The surface our nanobody covers is mostly helical, with hydrophobic side chains lying among histidines and charged residues. It belongs to the MarR family 2-MHQ and catechol resistance regulon transcriptional repressor.

Here is the target: MRSEETQAETTGGEKITAAKLWLVLARASASVGTFIERSMGLKGFCLTDFMILEALLHKGPMTISAIGEKVLLASASMTSAIDRLEERKLVHRSLSAEDRRVRLVDLTCDGRRFIEDLFAQHVDDLENISTGISQEERKVLYVALKKIGFAAQAATPPLPGHGGKVT

And here is the starting binder: DVQLVESGGGLVQAGGSLRLSCAASGFTSRPLEEYWGRQAPGKGREWVSDILVDTNSTYYASSVKGRFTISRDNAKNTLYLQMNNLKPEDTALYYCVKELGLYPWGVDVWGQGTQVTVSS

Numbering runs sequentially along each chain, without an antibody scheme. All structures and outcomes are computed predictions, not measurements. We compare each variant with the reference, the best design so far.

We begin in the binder's CDR3 with Y to R at position 103. The tyrosine rests against target I36, F50 and H122, hydrogen-bonding to the histidine. This variant's predicted grip is looser than before. Its placement is too uncertain to read contacts from, but a charge plausibly suits this hydrophobic patch poorly.

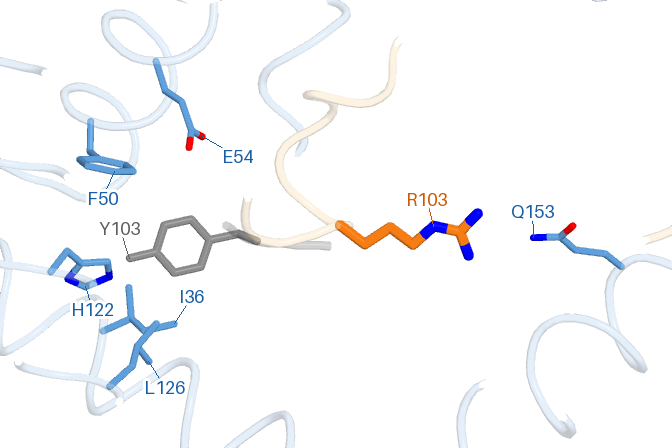
Y (gray) to R (orange) at position 103, overlaid on the reference pose, with target residues including I36, F50 and H122 in blue. Each close-up shows one of several predicted models, with close polar atoms joined by dashes; a bond that most other predictions lack is treated as absent in the text.

In CDR1, take E to V at position 33, where glutamate hydrogen-bonds to target Y142 and forms a salt bridge with K146. Computed binding strength is far higher, and this becomes the reference. Valine only grazes Y142, while binder P104 and V107 gain packing on target E54 and K70, respectively. Perhaps burying the charge costs more than its bonds repay.

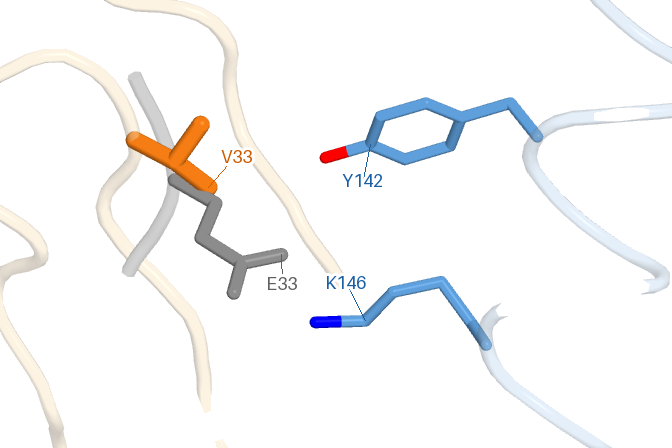
E to V at position 33, beside target Y142 and K146.

Now consider P to K at position 104, where proline lies against target M51 and E54. Should we make this substitution, recognition is expected to deteriorate. Lysine touches target M51 and V71, and binder Y103 loses a backbone hydrogen bond to target E54. The long, charged side chain may unsettle the loop.

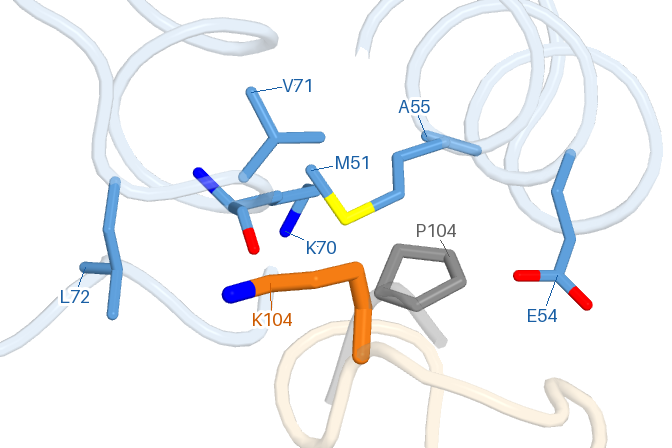
P to K at position 104, near target M51, E54 and V71.

Next we combine T to V at position 28, Y to W at position 35 and P to N at position 104. On the target, threonine brushes L57 and H58, tyrosine meets F150, and proline meets M51 and E54. In predicted binding, the variant is superior, so all three substitutions carry forward. Valine has no stable contact, and tryptophan keeps F150. Asparagine preserves proline's packing and adds hydrogen bonds, to M51's backbone and from its own backbone to E54. These may help, though no substitution is isolated.

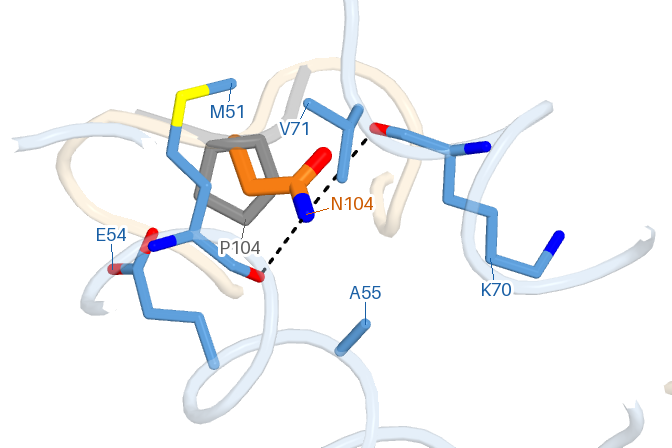
P to N at position 104, near target M51 and E54.

We pair L to H at position 100 with Y to V at position 103. Leucine contacts target H58, with a backbone hydrogen bond; tyrosine now sits among target I36, L47, F50 and H122, its backbone bonded to E54. The modelled grip loosens. Histidine touches H58 without the bond, and valine loses I36 and H122 while reaching target M51. Either substitution could be responsible.

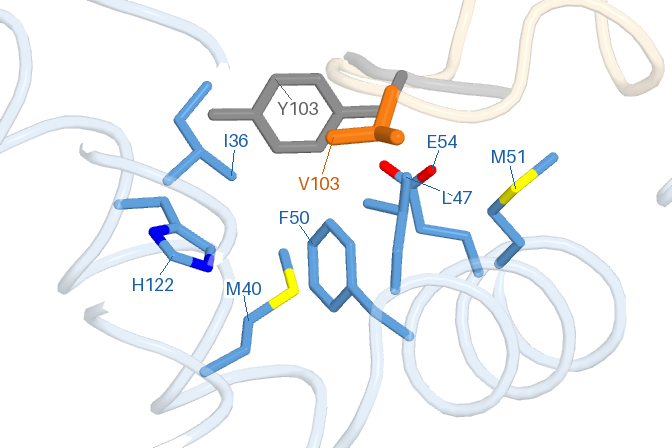
Y to V at position 103, with target I36, L47, F50, M51 and H122.

Another pairing is V to F at position 33 and Y to W at position 103, replacing the light touch on target Y142 and the tyrosine bonded to target H122. Predicted binding strength falls far below the reference's. Phenylalanine only skims target Y142 and K146. Tryptophan keeps the hydrophobic contacts but loses the hydrogen bonds to target H122 and E54, suggesting that an aromatic ring alone is insufficient, though phenylalanine may share the blame.

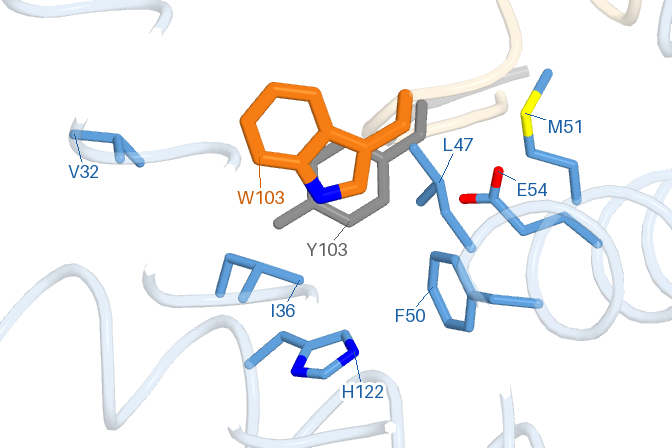
Y to W at position 103, among target I36, L47, F50 and H122.

Now take D to Q at position 50, L to H at position 100 and Y to W at position 103. The CDR2 aspartate bonds to target Y142 and pairs with K146's charge; leucine and tyrosine hold target H58 and the patch around H122. With these substitutions, recognition is predicted to deteriorate sharply. Glutamine keeps Y142 but loses the salt bridge, and the other two positions lose their hydrogen bonds. A new bridge from binder E99 to target K146 apparently cannot compensate.

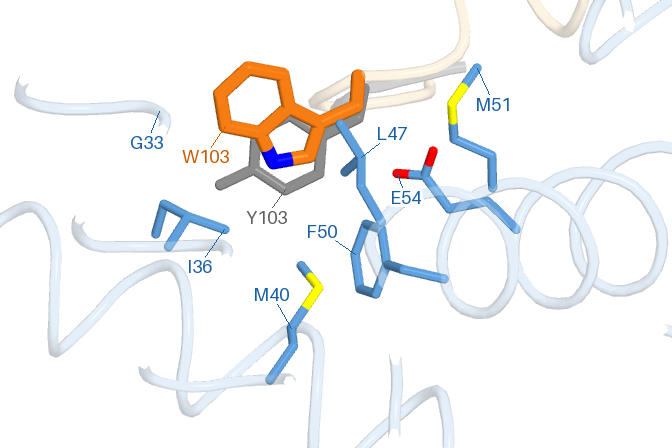
Y to W at position 103, with target I36, L47, F50 and E54.

What about Y to L at position 103 alone, removing the ring that meets target I36, L47, F50 and H122? For binding, the model rates this inferior to the reference. Leucine retains the first three and adds target M40, but misses H122. Hydrophobic packing seems to be only part of tyrosine's contribution.

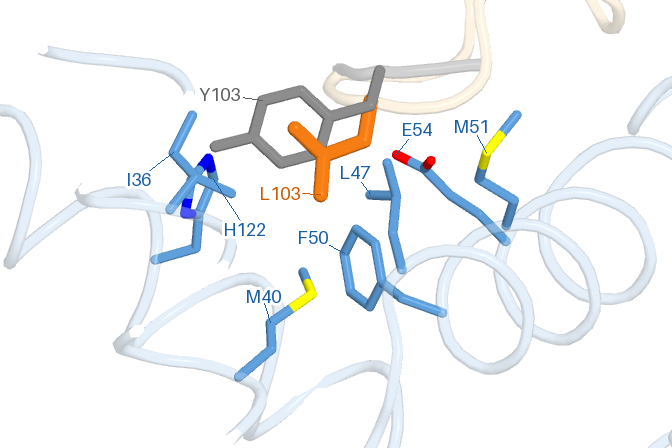
Y to L at position 103, among target I36, M40, F50 and H122.

Staying in CDR3, we make G to N at position 101, W to Y at position 105 and G to Q at position 106. The first glycine brushes target E54 and H58, tryptophan has no persistent partner in this reference, and the second glycine bonds backbone to backbone with target K70. The computed grip is looser. Asparagine meets E54, tyrosine finds no partner, and glutamine touches target K70 and L72 without that bond. Binder residues 102 to 104 each lose a hydrogen bond, so the glycines may permit a loop shape that larger residues disturb.

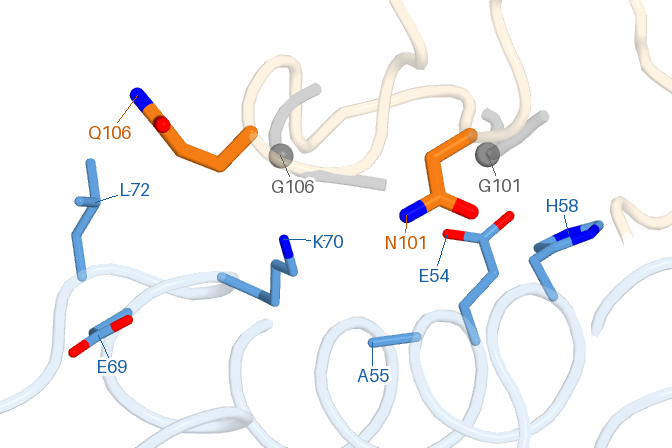
G to Q at position 106 and G to N at position 101, near target E54, H58, K70 and L72.

Next come Y to S at position 59 and Y in place of W at position 105. Binder Y59 spans target K139, Y142 and V143, while the tryptophan has no settled contact. Modelled binding strength is lower than the reference's. Serine retains only Y142, position 105 stays unengaged, and several contacts elsewhere slip. Losing the broad ring is the likelier cause.

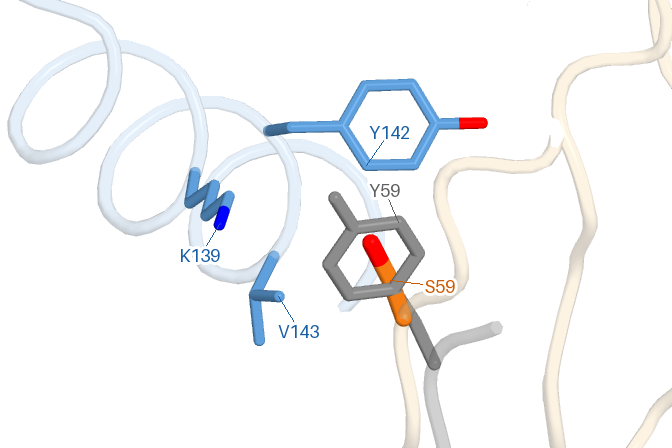
Y to S at position 59, beside target K139, Y142 and V143.

Consider S to H at position 29 with W to L at position 35. Serine hydrogen-bonds to target H58, and tryptophan leans on target F150. Should both be made, recognition is expected to stay about the same, so the reference stands. Histidine engages target L57, H58 and E116, and binder R30 forms a salt bridge with that glutamate, but leucine leaves F150. Gains and losses may cancel.

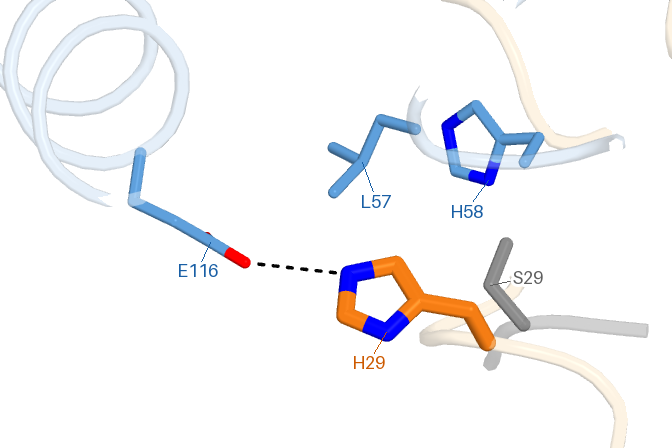
S to H at position 29, near target L57, H58 and E116.

Then we have D to S at position 50 and Y to K at position 103, replacing the partners of target Y142 and K146 and of the patch around H122. In terms of predicted binding, this is far inferior. The binder adopts a different pose, with serine against target F150 and lysine lacking a steady partner. Two anchors have probably gone at once.

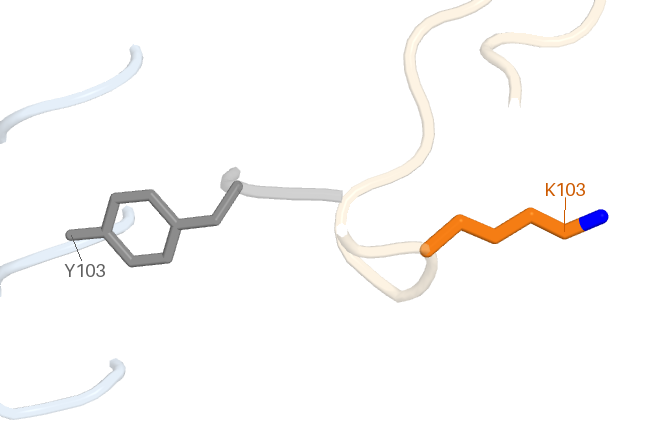
Y to K at position 103, with the reference binder overlaid on the variant's pose.

We turn to F to Y at position 27, W to L at position 35 and G to D at position 106. On the target, the old residues respectively graze H58, cover F150 and bond to K70's backbone. The predicted grip is essentially no tighter or looser, and we keep the reference. Tyrosine makes no lasting contact, leucine gives up F150, and aspartate forms a salt bridge with K70. That bridge, or binder R45 arriving at F150, may offset the losses.

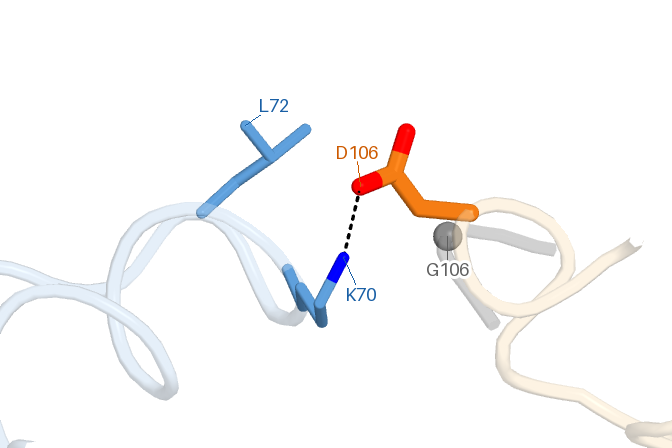
G to D at position 106, beside target K70 and L72.

Here is Y to V at position 103 by itself, again replacing the ring among target I36, L47, F50 and H122. Computed binding strength drops. Valine keeps L47 and F50 but seems too short for the other two, even though binder L102 picks up H122.

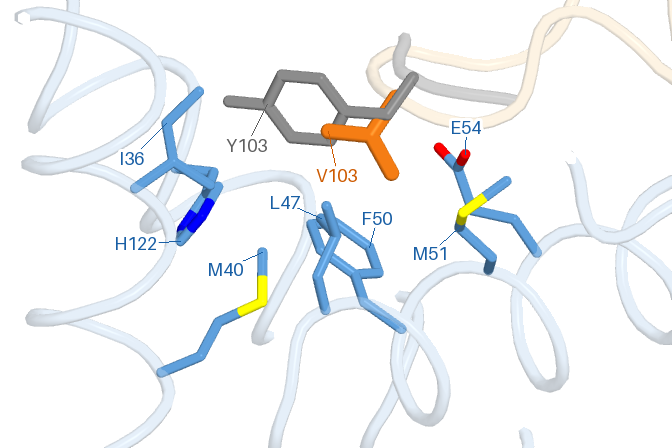
Y to V at position 103, among target I36, L47, F50 and H122.

Now we make S to Y at position 29 and W to Y at position 35, where the old residues meet target H58 and F150. With both in place, recognition is predicted to improve, giving a new reference. Binder Y29 lies against target L57 and H58, bonds to H58 through its backbone, and hydrogen-bonds to E116. Binder Y35 keeps F150. Extending one contact while preserving the other may explain the gain, despite two lost backbone bonds from CDR3 to target E54.

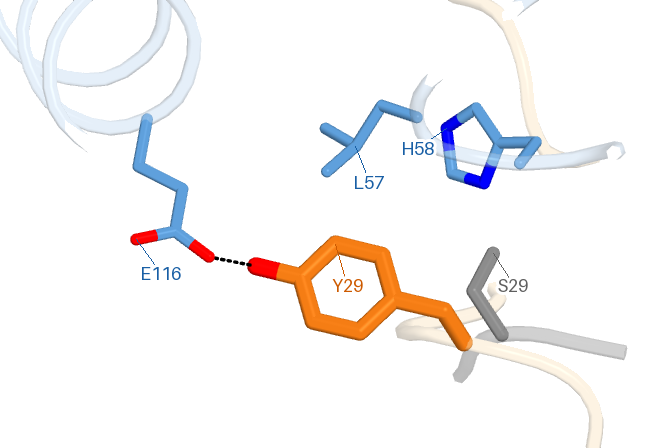
S to Y at position 29, near target L57, H58 and E116.

That variant is the best overall, predicted to bind far better than the start, from which it differs by V28, Y29, V33 and N104.

Its sequence is: DVQLVESGGGLVQAGGSLRLSCAASGFVYRPLVEYWGRQAPGKGREWVSDILVDTNSTYYASSVKGRFTISRDNAKNTLYLQMNNLKPEDTALYYCVKELGLYNWGVDVWGQGTQVTVSS

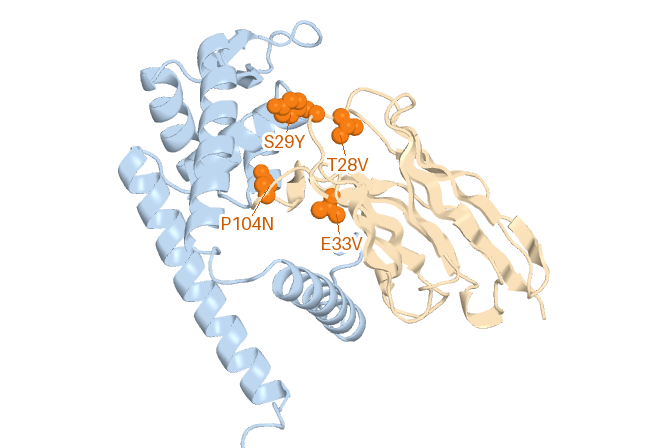
The final complex, with the target pale blue, the binder pale orange and side chains that differ from the start as orange spheres.

So what does this target want? The predictions favor tyrosine at binder position 103, combining hydrophobic packing with a hydrogen bond to target H122; every variant replacing it fares worse. They strongly prefer small, nonpolar valine to glutamate at 33. With less certainty, because the substitutions come in groups, they favor tyrosines at 29 and 59, an aromatic ring at 35, aspartate at 50 facing target K146, leucine at 100 and asparagine at 104. They discourage positive charge at 103 or 104, and enlarging the glycines at 101 and 106 together.